# Side-chain recognition between a minibinder and a HIT domain-containing protein

The target, a HIT domain-containing protein from the Microgenomates group: MEDNCIFCKIVKNEIPSYKVYEDDLFLAFLDIKPLNPGNSLLIPKDHYRWVYEVPNFGAYWQVAQKIALATIKSLNADSISFVTLGHDVPHAHIRIIPRFQNDSHADSIDFKATQEINSDQMAKIAQKTALQIIN

The starting minibinder, of 86 residues: NLFPNIAALQVLDAMGNMVRLSELKIDWDSARITIEKLDDGEYLVRITDKNGREGVIVLPPSEAIVKEFQDFFKEQYGVDAEIISN

In silico complex, binder last:
């Protein structure tokens, strides 16, 4: 855990977030500057700089798959884009981005094309997605 | 009966954690419940108390389910769940 890391503060429950998944190793929450509705971030609870440094690498991506499938169902998305950039916050994170026909990202991802989603809709999306995962 | 085990009902708390309603320790004497119909027809329910505890629940687009929710919480906790607009 790093005291100056915003994702570590979310893991410690010091900053609120719209959580969709949590286990002993991993936490997922909605991006507050989403690229599409339901865009989430999946992070290790321990602080690793890069996704490829996470020791339980296979388990990490199995959780990513679980969240992606739940997100398709909760958002009625056409597909999911998985992205690992990691230059904005120095804590490993997988971006799980729902895709919709004719969305603003076309055949790619425009990382500047963020959407403003109010808190009521964010809360709804988080609860619906989390319930799909819990079953 | 759609709410057979209300204590185990999954809710989103004020910090965004998914928890069981029983874990929130709602002060039911001060609790307020609001129900807002969303654009897609689903209902957003907020439970709050004087201590700042909060639970968020989404209900399906059914007036019958909303009424059952209202009746259950009135009977169990004496709280009227108010449907709001805007």
């Amino acid at each position: 855990m790093e005291d100056n890391c915003i994702f570590c503060k979310i893991v410690k429950n010091e900053i609120p977030s719209y959580k969709v998944y949590e286990d002993d190793l991993f936490l997922a929450f909605l991006d507050i500057k989403p690229l599409n509705p339901g865009n989430s971030l999946l992070i290790p609870k321990d602080h690793y700089r890069w996704v490829y440094e996470v020791p339980n690498f296979g388990a990490y991506w199995q959780v990513a798959q679980k969240i992606a499938l739940a997100t398709i169902k909760s958002l009625n998305a056409d597909s999911i884009s998985f992205v690992t950039l990691g230059h904005d916050v120095p804590h490993a994170h997988i971006r799980i981005i729902p895709r919709f026909q004719n969305d603003s990202h076309a055949d790619s991802i425009d990382f500047k094309a963020t959407q403003e989603i109010n808190s009521d809709q964010m809360a709804k999306i988080a609860q619906k997605t989390a319930l799909q995962i819990i079953n | 009966n759609l709410f057979p085990n209300i204590a185990a009902l999954q809710v989103l708390d004020a910090m965004g954690n998914m928890v069981r309603l029983s874990e929130l320790k709602i002060d039911w004497d001060s609790a307020r419940i609001t129900i807002e119909k969303l654009d897609d027809g689903e209902y957003l329910v907020r439970i709050t108390d004087k201590n700042g505890r909060e639970g968020v629940i989404v209900l399906p687009p059914s007036e019958a389910i909303v009424k059952e929710f209202q009746d259950f919480f009135k009977e169990q906790y004496g709280v009227d769940a108010e449907i709001i607009s805007n």

The site on the target has two parts: a loop from Asn13 to Lys19, and a helical surface from Asp120 to Ile134 that mixes charged, polar and hydrophobic side chains. The binder meets the loop with residues 15 to 17 and lays its strands against the helical surface.

All structures and outcomes here are computed, with each effect judged by comparing predicted interfaces, not by measurement. Each design is made from, and compared with, the best so far, called the incumbent.

## E36K and I57T

The complex between the target and the E36K, I57T variant is predicted to be far tighter than the starting complex. Binder Glu36 holds a negative charge near target Asp120, and Lys36 turns that repulsion into a salt bridge. Binder Ile57 only grazes target Gln127, whereas Thr57 hydrogen-bonds to it, although the backbone hydrogen bonds from binder Val56 and Val58 to Gln127 disappear.

Charge complementarity is a plausible cause, but neither mutation is tested alone. Both are carried forward.

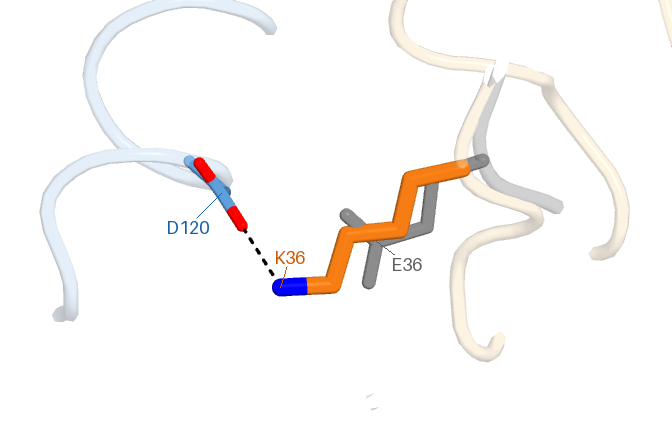
E36K beside target Asp120, with the old side chain gray, the new one orange and the target residue blue. The close-ups each come from a single predicted structure, whose polar contacts are dashed; the description keeps to bonds found in a majority of the models.

## M18V

Due to M18V, the modelled interaction is severely undermined. Binder Met18 rests against target Gln127 and Ala130, while valine only brushes target Lys19 and Ala130. The short, branched side chain seems to lack the necessary reach.

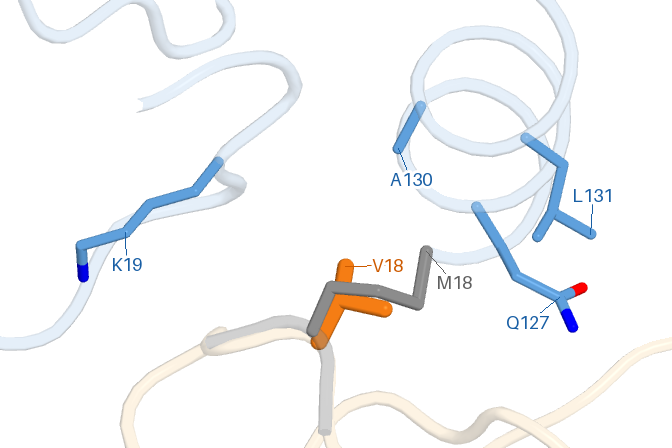
M18V with target Lys19, Gln127, Ala130 and Leu131.

## M15K

M15K gives a worse binder in the prediction. Binder Met15 lies against target Asn13, Ile15 and Pro16, and its backbone hydrogen-bonds to Ser17 and Lys19 in the same loop. Lysine keeps only a marginal contact with target Lys19, and binder Leu12, Gly16 and Asn17 also lose contacts. A charged tip probably suits this largely nonpolar patch poorly.

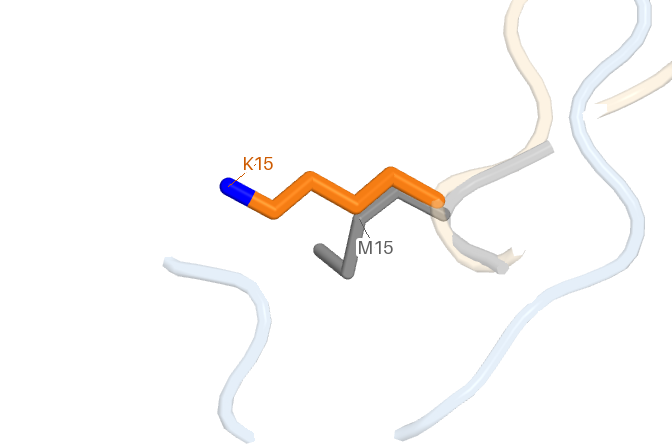
M15K, with the old binder laid onto the new pose.

## N17L

Following N17L, the target is expected to be bound far worse than by the incumbent. The amide of binder Asn17 hydrogen-bonds to target Asn13 and Lys19. Leucine is similar in size but has no polar side-chain atoms, which may explain the loss. The variant cannot be placed reliably, so its contacts are unknown.

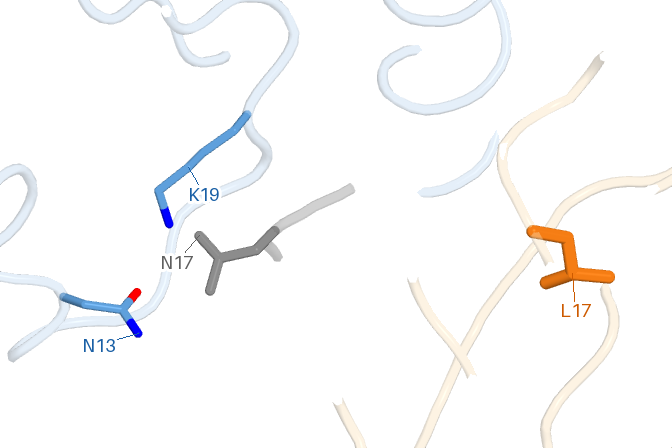
N17L laid onto the earlier design's pose, with target Asn13 and Lys19.

## M15F and N17S

Carrying M15F and N17S, the binder is predicted to be weaker than the incumbent. Binder Phe15 keeps contact with target Asn13 and Lys19 but loses Ile15, Pro16 and Ser17. Binder Ser17 gives up asparagine's hydrogen bonds and merely skims target Lys19 and Glu22. New packing of binder Gln10 against target Ile134 apparently does not compensate, and the cost cannot be assigned to either mutation.

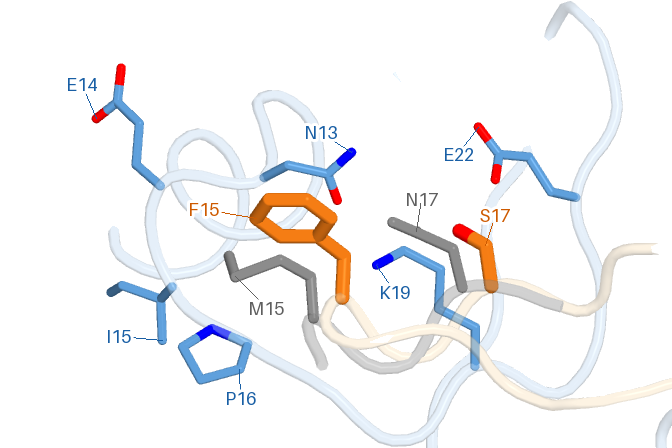
M15F and N17S with target Asn13 to Pro16, Lys19 and Glu22.

## M15L

The M15L variant forms a less tight modelled complex than the incumbent. Leucine preserves the backbone hydrogen bonds and the packing against target Asn13 and Pro16, and binder Gln10 gains target Ile134. Contact with target Ile15 is lost, however, suggesting that methionine's length and flexibility matter as well as its hydrophobicity.

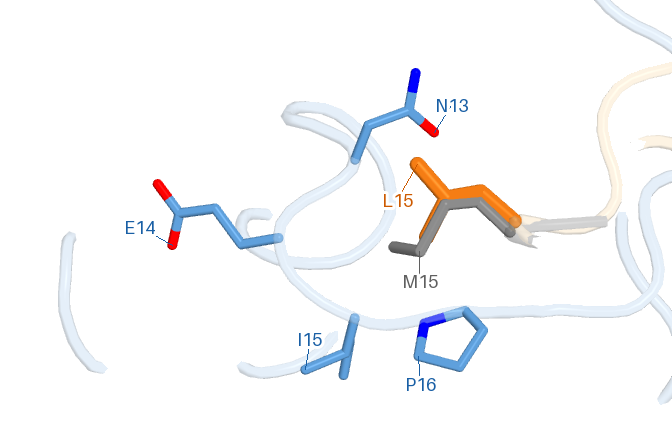
M15L with target Asn13, Glu14, Ile15 and Pro16.

## L44P

Due to L44P, the predicted interaction is greatly weakened. Binder Leu44, in the fourth strand, leans on target Asp120, but the variant has no dependable placement. Proline lacks a backbone amide hydrogen and may distort this strand, which also presents Glu42 and Arg46 for salt bridges with the target.

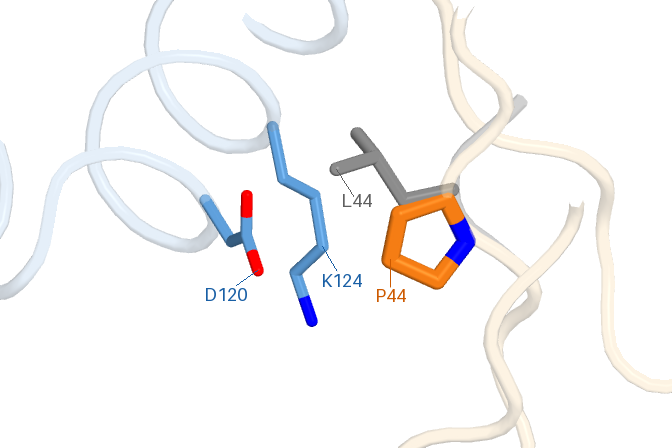
L44P laid onto the earlier design's pose, with target Asp120 and Lys124.

## V58Y

V58Y yields a far worse predicted binder. Binder Val58, in the fifth strand, fits against target Lys124 and Gln127. Tyrosine may be too bulky for that space, although the variant's pose is too uncertain to confirm crowding.

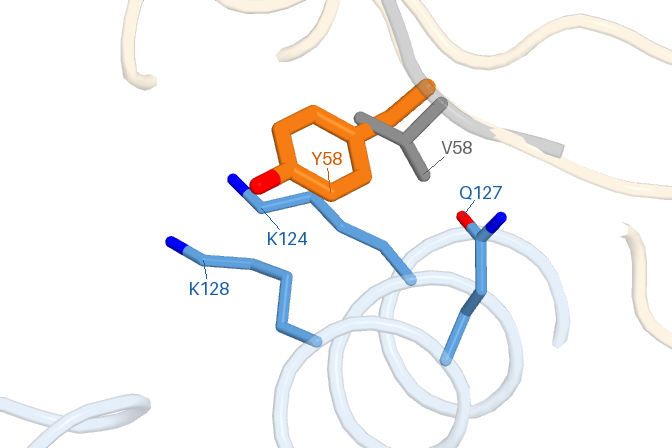
V58Y with target Lys124, Gln127 and Lys128.

## T57L

Following T57L, the target is expected to be bound better than by the incumbent. Binder Thr57, also in the fifth strand, hydrogen-bonds to target Gln127, which leucine hardly reaches. The contacts do not explain the gain, but that hydrogen bond appears dispensable. Leu57 joins Lys36 in the new incumbent.

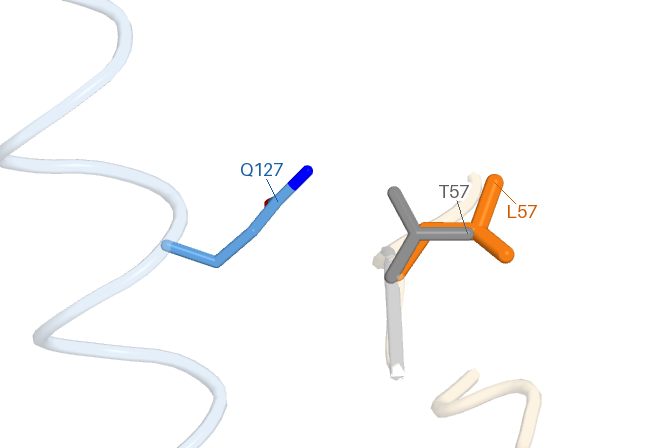
T57L with target Gln127.

## M15Q with Met18

Carrying M15Q, the binder is computed to be far weaker than the incumbent. Of methionine's contacts, glutamine retains only the backbone hydrogen bond to target Lys19. Binder Asn17 also loses its bond to target Asn13, and binder Val58 its packing against target Gln127. Glutamine is about as long as methionine, so length without nonpolar character seems insufficient.

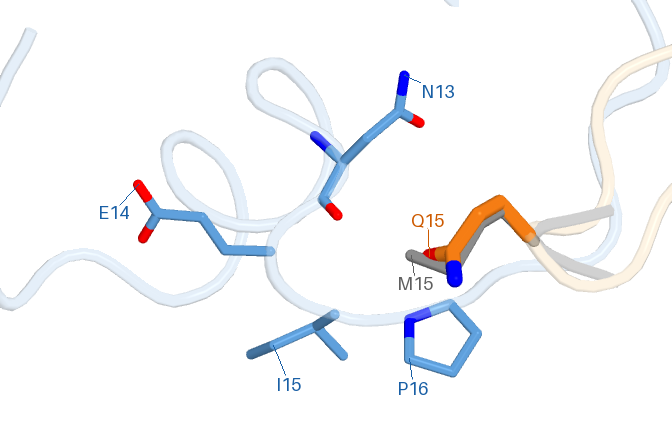
M15Q with target Asn13, Glu14, Ile15 and Pro16.

## L12N and L44G

The complex with the L12N, L44G variant is predicted to be much less tight than the incumbent's. In the incumbent, Leu12 on the first strand covers target Ala123 and Gln127, while binder Leu44 meets target Asp120. Both mutations remove hydrophobic surface, and glycine may also loosen its strand. No trustworthy pose emerges, and the two effects cannot be separated.

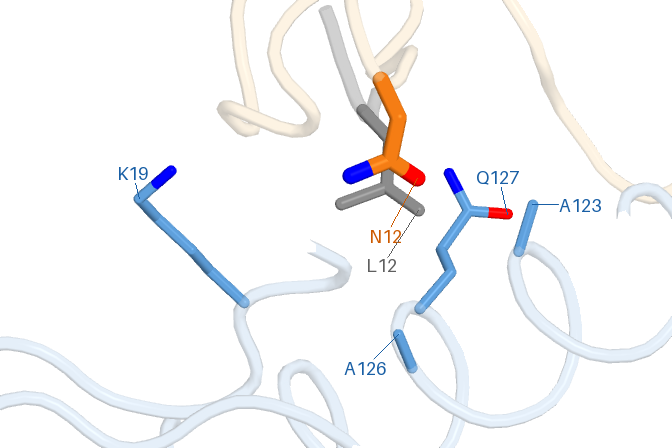
L12N with target Lys19, Ala123, Ala126 and Gln127.

## M18Q

Due to M18Q, the modelled interaction is reinforced. Binder Gln18 keeps methionine's packing against target Ala130 and adds hydrogen bonds to target Gln127 and the backbone of target Lys19, although binder Leu12 loses contact with Gln127.

This second-strand position lies between the two parts of the site, and a long side chain ending in an amide apparently helps by linking them. The incumbent now carries Gln18, Lys36 and Leu57.

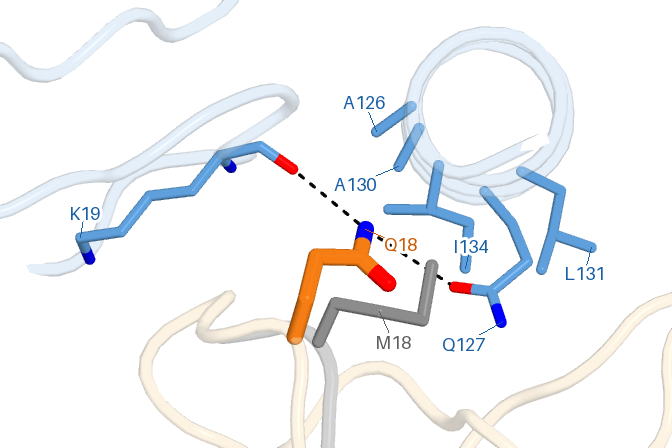
M18Q with nearby target residues, including Lys19, Gln127 and Ala130.

## Q10Y

Q10Y brings essentially no change in predicted binding. This first-strand binder position keeps its backbone hydrogen bond to target Gln127, while its packing shifts from target Leu131 to Ile134. One hydrophobic contact seems to substitute for the other, and the incumbent keeps Gln10.

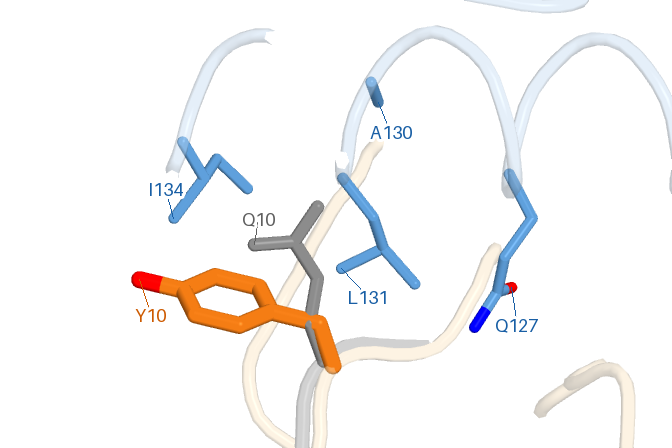
Q10Y with target Gln127, Ala130, Leu131 and Ile134.

## N17R and Q18V

Following N17R and Q18V, the target is expected to be held far more weakly than by the incumbent. Binder Arg17 forms a salt bridge with target Glu22, and binder Val18 sits against target Ala130, Leu131 and Ile134. The hydrogen bonds of both former amides vanish. Among other shifts, binder Gln10 loses its bond to target Gln127, and binder Met15 its contact with target Ile15. The new contacts seem a poor exchange, though neither mutation is isolated here.

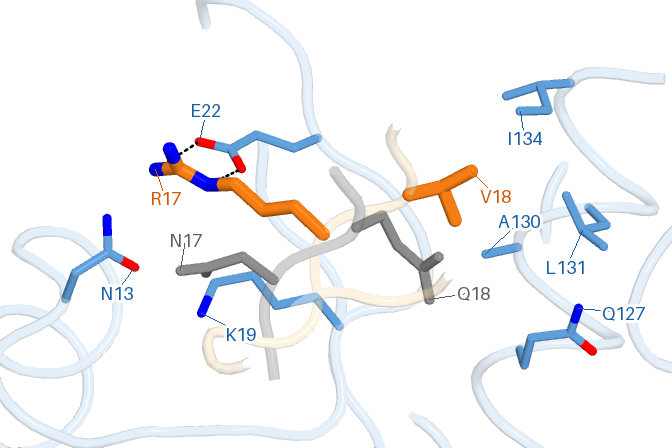
N17R and Q18V with nearby target residues, including Asn13, Lys19, Glu22, Gln127 and Ala130.

## M15Q with Gln18

Carrying M15Q, now alongside Gln18, the binder is predicted to be weaker than the incumbent. This time the backbone bond to target Ser17 survives and the one to target Lys19 goes. Packing against target Asn13, Ile15 and Pro16 is lost in both backgrounds, making it a likely shared cause.

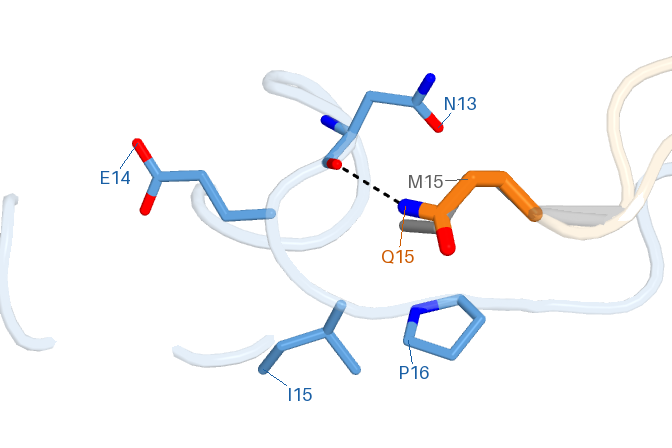
M15Q beside target Asn13 to Pro16.

## D40W

The D40W variant forms a far looser predicted complex than the incumbent. Asp40, in a binder loop, makes a salt bridge with target Lys124. Tryptophan removes the charge and adds considerable bulk. Either could be responsible, and the variant's position on the target remains unresolved.

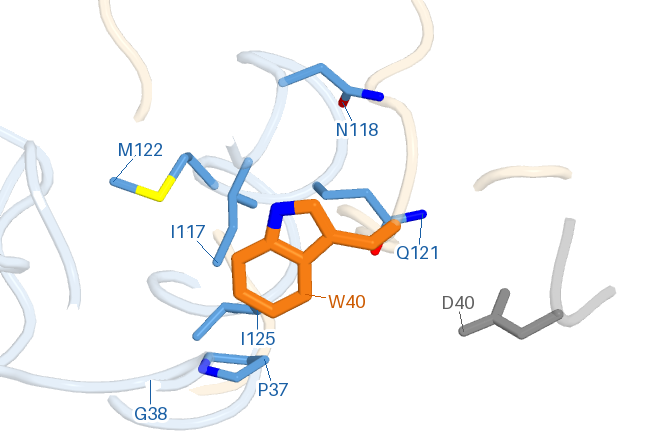
D40W laid onto the earlier design's pose, with target residues including Pro37, Ile117, Gln121 and Ile125.

## N17H

Due to N17H, the computed interaction is undermined. Histidine touches target Asn13 and Lys19 but makes neither of asparagine's hydrogen bonds, and binder Gln18 loses its bond to target Gln127. As with serine and arginine, polarity alone seems insufficient without the amide's geometry.

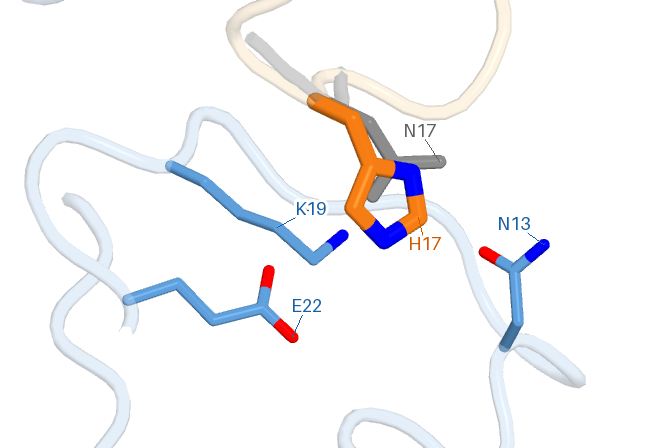
N17H with target Asn13, Lys19 and Glu22.

## The design with M18Q, E36K and I57L

The best design overall, predicted to bind far better than the start: NLFPNIAALQVLDAMGNQVRLSELKIDWDSARITIKKLDDGEYLVRITDKNGREGVLVLPPSEAIVKEFQDFFKEQYGVDAEIISN

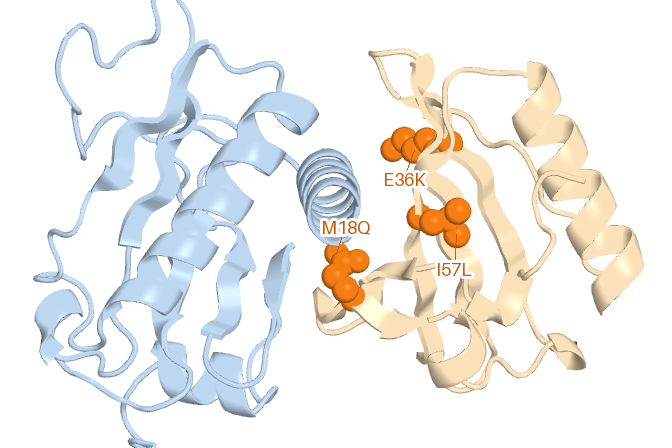
The final complex, with the target pale blue, the binder pale orange and side chains that differ from the start as orange spheres.

## What the target wants from a binder

At the target's loop, the predictions favor a long, flexible, nonpolar side chain at binder position 15, where methionine outperforms lysine, leucine and glutamine. The backbones of binder Met15 and Gly16 pair with that loop, and position 17 is best served by asparagine's short amide. At position 18 they favor glutamine, which can link target Lys19 and Gln127.

Along the helical surface, they favor complementary charges: binder Lys36 and Arg46 opposite target Asp120, and binder Asp40 and Glu42 opposite target Lys124, with Glu42 also reaching target Lys128. Aliphatic binder residues Leu12, Leu38, Leu44 and Val58 supply packing. Binder positions 16, 38, 42 and 46 are never varied, so their roles rest on modelled contacts alone. Position 10 accepts glutamine or tyrosine, and position 57 prefers leucine to threonine.

The predictions disfavor trading the binder's amides at 17 and 18 for other contacts, placing proline in the strand at 44, and putting a large aromatic side chain at 40 or 58.